# Substitutions in a minibinder against CheY

The target is chemotaxis protein CheY from Halobacterium salinarum.

Target sequence: AKQVLLVDDSEFMRNLLREILEEEFEIADEAENGVEAVEMYKEYDPDLVMMDIVMPIRDGIEATSEIKEFDAGAHIIMCTSIGQEEKMKKAVKAGADGYITKPFQKPSVMDAISDVLTA

Starting binder: SPDREFDEQVLELYRRLFDIPLTEEQQRVMAFMLEELAALDKARSPEELERRVREIEERYGVPREEMRRRFLRIYEENQ

Backbone model:
């Protein structure tokens, strides 16, 4: 199965994503900030990263940029919220490959993943 | 959570609607409620929780109490 890295500083939100993904993906690990996300990306070489935008220490935009600098072929989907449109534009410039919007719904999440992994 | 019954209703409705398309109103209300639960999970003090909820309110342009009323209406309509 393909490996996914879950990145969100809320355990509650990571649990929601896990419920959606665990039947079809292996969860490589879970990161709570952008520093951990970059470190775990290098350690696990996951097939996909689900990346929240706002996090302590290092945000998802910075982490996306760093991961893409390390591995231009990385597949990164941003997890966005209402009111984060400007931040999402910056994430796209940093190299984000797609996005999903809260609340996480299985069909939408799986469609976004399929689009990114088959592109 | 101080309002355990309400939080349980949020999760119940979210899971009931998990696999189906949501109306625009349902999306906004459910997103707000889930973000509030995430804020409760992350906050280490009542003051931090208040700041996190205010940030959510600012992004949605709707006060928390109004969103809770909208949620209860949607919840009751989906019983």
């Amino acid at each position: 199965a393909k490996q996914v890295l879950l990145v969100d500083d809320s355990e509650f939100m990571r649990n929601l994503l896990r419920e959606i993904l665990e039947e079809e993906f292996e969860i490589a690990d879970e990161a709570e900030n952008g520093v951990e996300a970059v470190e775990m990306y290098k350690e696990y070489d996951p097939d996909l990263v689900m990346m929240d935008i706002v996090m302590p220490i290092r945000d998802g935009i910075e982490a996306t940029s760093e991961i893409k600098e390390f591995d231009a072929g990385a597949h990164i989907i941003m997890c966005t919220s209402i009111g984060q449109e400007e931040k999402m534009k910056k994430a796209v410039k940093a190299g984000a490959d797609g996005y999903i919007t809260k609340p996480f719904q299985k069909p939408s999440v799986m469609d976004a993943i399929s689009d990114v992994l088959t592109a | 959570s101080p309002d355990r019954e309400f939080d349980e209703q949020v999760l119940e409705l979210y899971r009931r609607l998990f696999d189906i398309p949501l109306t625009e109103e349902q999306q906004r209300v459910m997103a707000f409620m889930l973000e509030e639960l995430a804020a409760l999970d992350k906050a280490r003090s009542p003051e931090e929780l208040e700041r996190r909820v205010r940030e959510i309110e600012e992004r949605y342009g709707v006060p928390r109490e109004e969103m809770r009323r909208r949620f209860l209406r949607i919840y009751e309509e989906n019983q």

All structures and binding effects are computed rather than measured, and may be mistaken.

## R28I

It seems that R28I, when placed in the starting design, is inconsequential for predicted binding. In binder helix 2, isoleucine lies against target I82 as arginine does, suggesting that this contact needs no charge. Elsewhere, binder R15 loses its salt bridge to target E19. The starting design remains the parent.

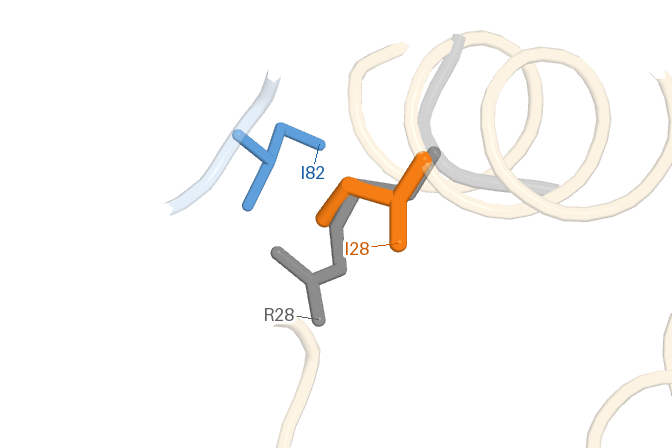
R28I beside target I82, with the old side chain gray, the new one orange and the target residue blue. Throughout, dashed lines are the polar contacts of just the one model drawn; the description keeps to bonds found in a majority of the models.

## D19S/R28L/D41N

The D19S/R28L/D41N mutant is predicted to bind about as well as the parent, which is retained. Binder loop position 19 still grazes target K106 and P107, while leucine at 28 hardly reaches target I82. In helix 2, D41N gives up hydrogen bonds to the backbone of target E11 and F12 but removes a negative charge near E11, effects that may cancel.

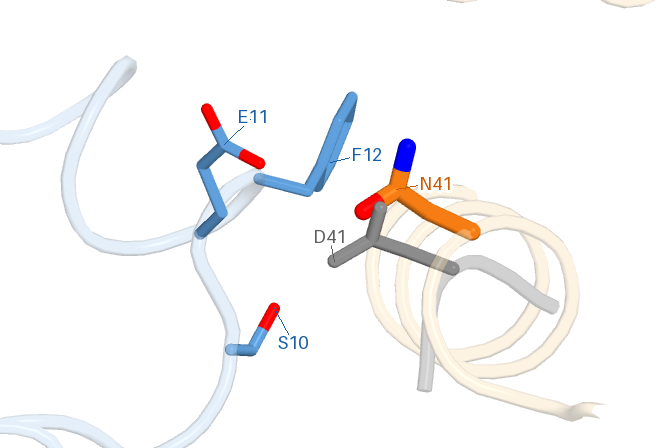
D41N with target S10, E11 and F12.

## F18V/Q27A/L37I

For F18V/Q27A/L37I, the computed verdict is a large gain, and this mutant becomes the parent. In helix 1, valine keeps phenylalanine's contact with target I20, and its backbone now hydrogen-bonds to target Q105 and the backbone of K106. In helix 2, position 27 stays marginal to target P103 and position 37 stays against target F12, while binder A31 settles onto P103. The new hydrogen bonds are a plausible cause, but no substitution is tested alone.

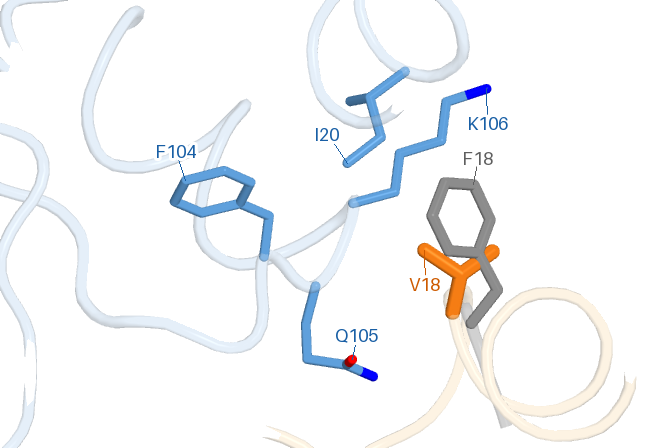
F18V with target I20, F104, Q105 and K106.

## V18W/D41H/Y60F

Placed in the parent, V18W/D41H/Y60F appears neutral for predicted binding and is not kept. Tryptophan preserves both backbone hydrogen bonds and reaches target E19 as well as I20, so position 18 apparently need not be small. Histidine at 41 retains contact with target F12 but sheds aspartate's hydrogen bonds and negative charge. In helix 3, phenylalanine meets target I82 as tyrosine does, suggesting that the hydroxyl is dispensable.

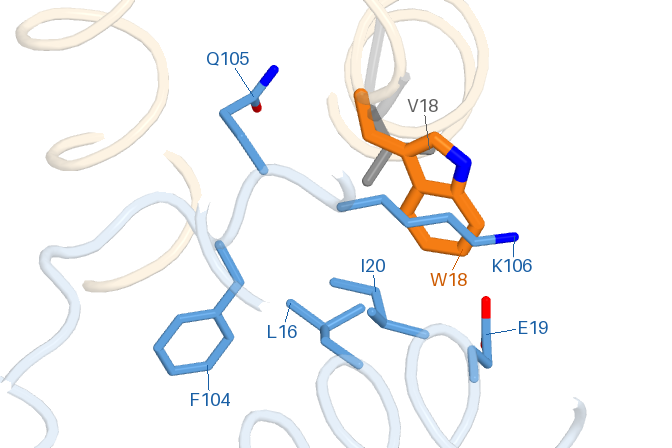
V18W with target L16, E19, I20 and F104 to K106.

## A31G

The A31G mutant is predicted to bind slightly better and becomes the parent. Alanine in helix 2 rests against target K102 and P103, whereas glycine only skims them. Reduced contact does not itself explain a gain, though removing the methyl group may ease a tight fit between the helix and this target loop.

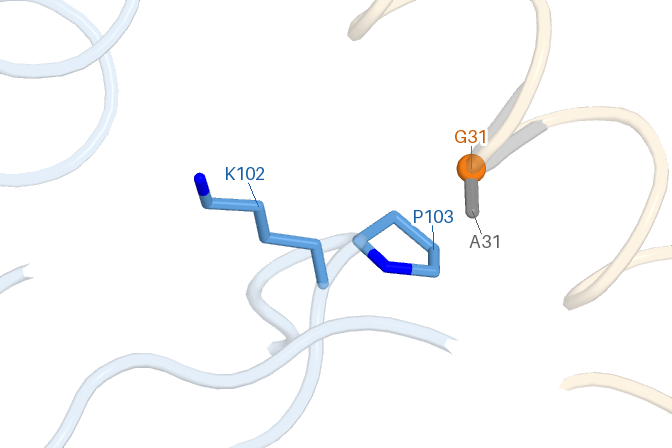
A31G with target K102 and P103.

## I20S/A27R/R59L

The computed verdict on I20S/A27R/R59L is neutral, so the parent stands. Binder loop position 20 hydrogen-bonds to target Q105 through its backbone, which serine can do as readily as isoleucine. Arginine at 27 makes only glancing contacts around target P103. In helix 3, R59L forfeits a hydrogen bond to the backbone of target I82 but keeps the packing against I82 and G83, which may be sufficient.

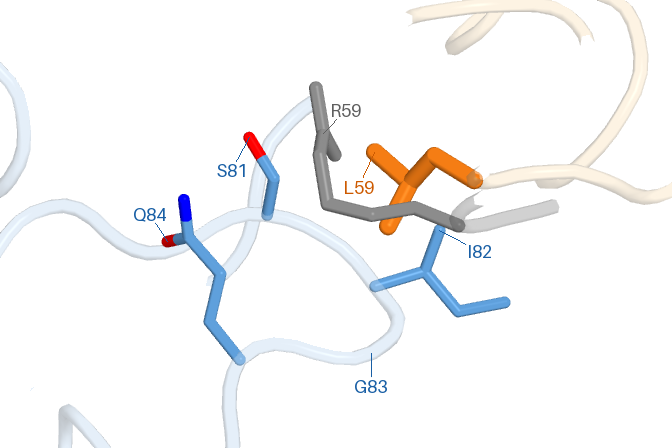
R59L with target S81, I82, G83 and Q84.

## E5D/I20D/L22A

It seems that E5D/I20D/L22A is unfavorable to predicted binding, and it is discarded. Position 5 in helix 1 has no lasting target contact, and aspartate at binder position 20 keeps the backbone bond to target Q105. In the same loop, L22A removes most of leucine's contact with Q105, and binder V18 also loses its bond to that residue. A less well supported loop may explain the loss, although the added charge could contribute.

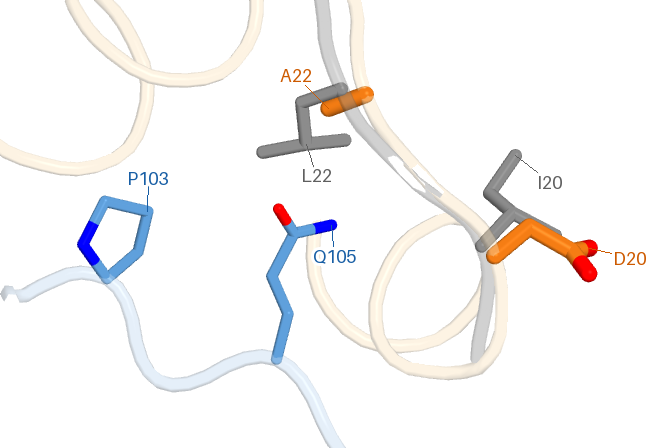
I20D and L22A with target P103 and Q105.

## Q9L/I20G/L22M

The Q9L/I20G/L22M mutant is expected to bind slightly better and is carried forward. Position 9 in helix 1 does not engage the target before or after. Glycine at binder position 20 loses the backbone bond to target Q105, as do binder L17 and V18. Methionine at 22 gains such a bond, and its longer, flexible side chain covers target P103 as well as Q105. The loop thus trades contacts, and the gain cannot be assigned to one substitution.

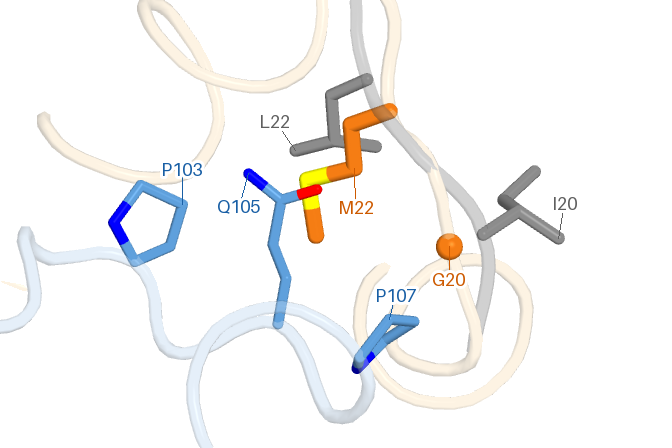
L22M and I20G with target P103, Q105 and P107.

## G31Y/D41E/R59H

For G31Y/D41E/R59H, the predicted verdict is a loss, and the parent is retained. Tyrosine at 31 adds packing against target S81, K102 and P103 and hydrogen-bonds to S81, while binder E35 loses its own bond to S81. Glutamate at 41 adds hydrogen bonds around target S10 to F12 but brings its charge close to target E11. Histidine at 59 preserves arginine's contacts. Crowding at 31 or repulsion at 41 may outweigh the added interactions.

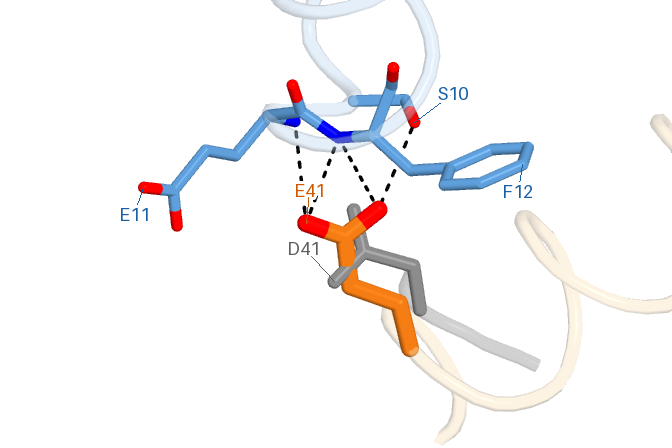
D41E with target S10, E11 and F12.

## G20I/M22L/R73A

In the parent, G20I/M22L/R73A seems to leave predicted binding about unchanged, and it is not adopted. Restoring the original loop residues returns the backbone bonds from binder positions 17, 18 and 20 to target Q105, while position 22 loses its own bond and its packing against target P103. Position 73 in helix 4 has no persistent target contact. The two loop arrangements look nearly equivalent, which cautions against crediting methionine for the earlier slight gain.

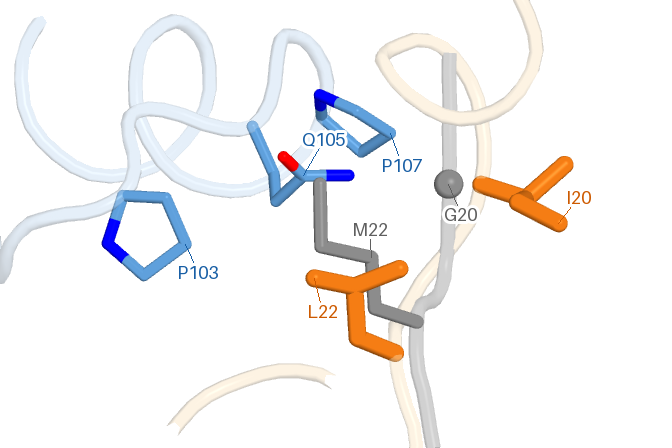
M22L and G20I with target P103, Q105 and P107.

## R15K/E35Y/Y60M

The R15K/E35Y/Y60M mutant is modelled as binding slightly worse and is set aside. Lysine in helix 1 conserves the salt bridge to target E19. In helix 2, E35Y removes the hydrogen bond to target S81 and only brushes target M13. Methionine at 60 largely withdraws from target I82, and binder R28 loses its packing there too. A looser hold on this target loop is the likely cost.

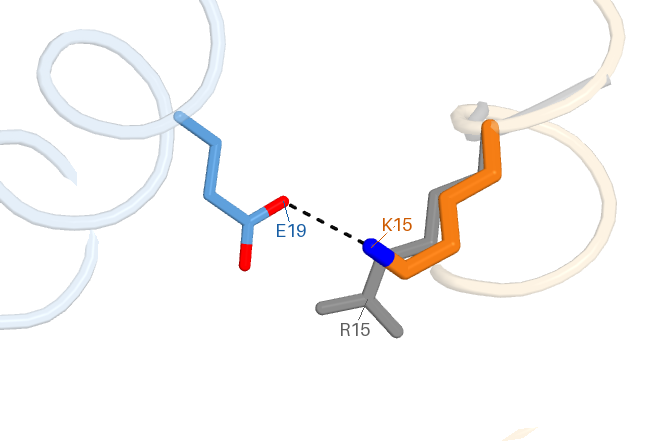
R15K with target E19.

## G31Y/A38L/R59L

The computed verdict on G31Y/A38L/R59L is a large loss, and the parent stays. The mutant cannot be placed reliably on the target, so its contacts are unknown. In the parent, G31 lies near target P103 and A38 sits against target M13, so enlarging both may keep helix 2 from seating. R59L is a weaker suspect because it also occurs in a neutral mutant.

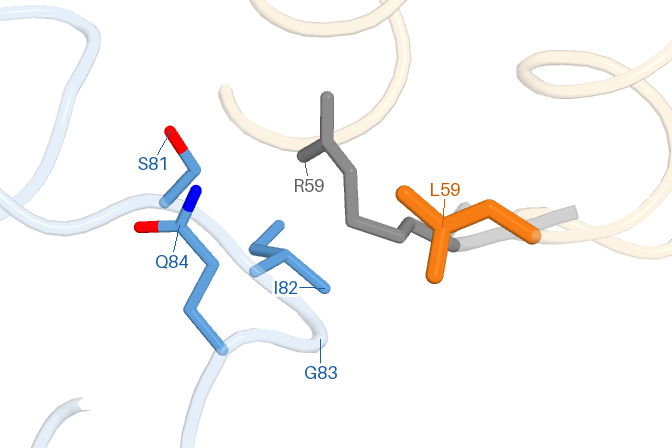
R59L with target S81, I82, G83 and Q84.

## E35D/I37L/A38F

It appears that E35D/I37L/A38F is strongly unfavorable to predicted binding, and it is dropped. The shorter aspartate at 35 no longer bonds to target S81, while leucine at 37 still meets target F12. Phenylalanine at 38 lies against target S10 instead of M13, suggesting that the ring cannot fit where alanine sits. Binder Y14, A27 and R28 lose packing against target F104, P103 and I82, respectively, consistent with a wider shift of the interface.

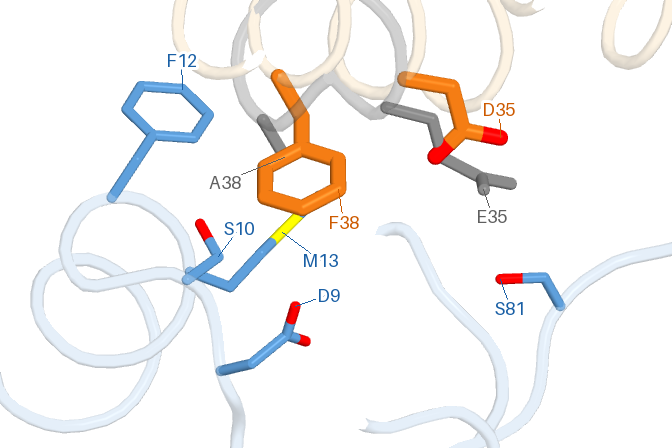
A38F and E35D with target D9, S10, F12, M13 and S81.

## D7N/M30L/I74L

The D7N/M30L/I74L mutant is predicted to bind about as well as the parent and does not replace it. Binder positions 7 and 74, in helices 1 and 4, make no sustained target contact in either design. In helix 2, leucine at 30 loses most of methionine's contact with target P103, apparently at little cost.

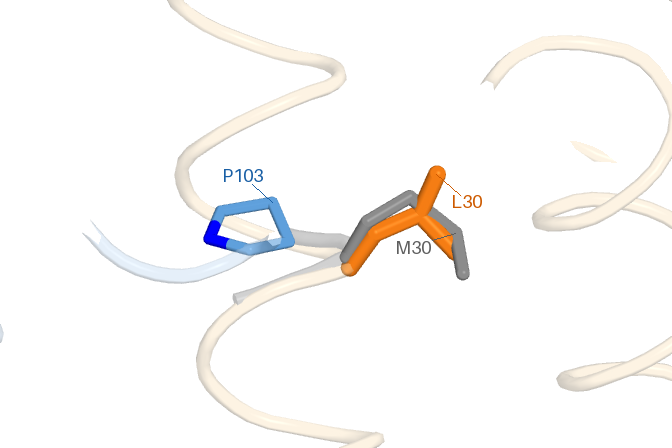
M30L with target P103.

## F18V/Q27A/L37I/A31G/Q9L/I20G/L22M

The best design overall carries these substitutions. It is predicted to bind far better than the starting design, and its interface is modelled with confidence.

Final binder: SPDREFDELVLELYRRLVDGPMTEEQARVMGFMLEEIAALDKARSPEELERRVREIEERYGVPREEMRRRFLRIYEENQ

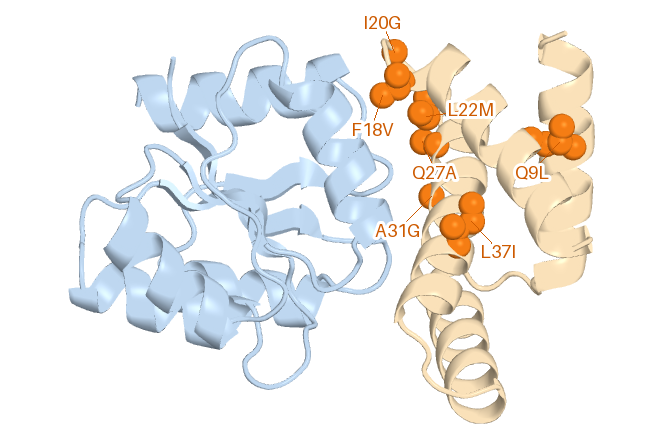
The final complex, with the target pale blue, the binder pale orange and side chains that differ from the start as orange spheres.

The predictions favor a binder that covers target F12, M13, L16 and I20 with largely nonpolar side chains, here binder L11, Y14, V18, L34, I37 and A38. Along target P103 to K106, they favor hydrogen bonds from binder Y14 and the backbone around positions 18 to 22, with leucine or methionine at 22. Binder E35 bonds to target S81, while R28, R59 and an aromatic residue at 60 surround target I82. Salt bridges from binder R15 to target E19 and binder K42 to target D9 complete the interface. The roles of binder L11, Y14, L34 and K42 rest on modelled contacts alone, since none is substituted.

The predictions also favor small residues where helix 2 approaches the target, with glycine at 31 and alanine at 38. Bulk at those positions, replacement of E35 and truncation at 22 are best avoided, although each is seen only alongside other substitutions.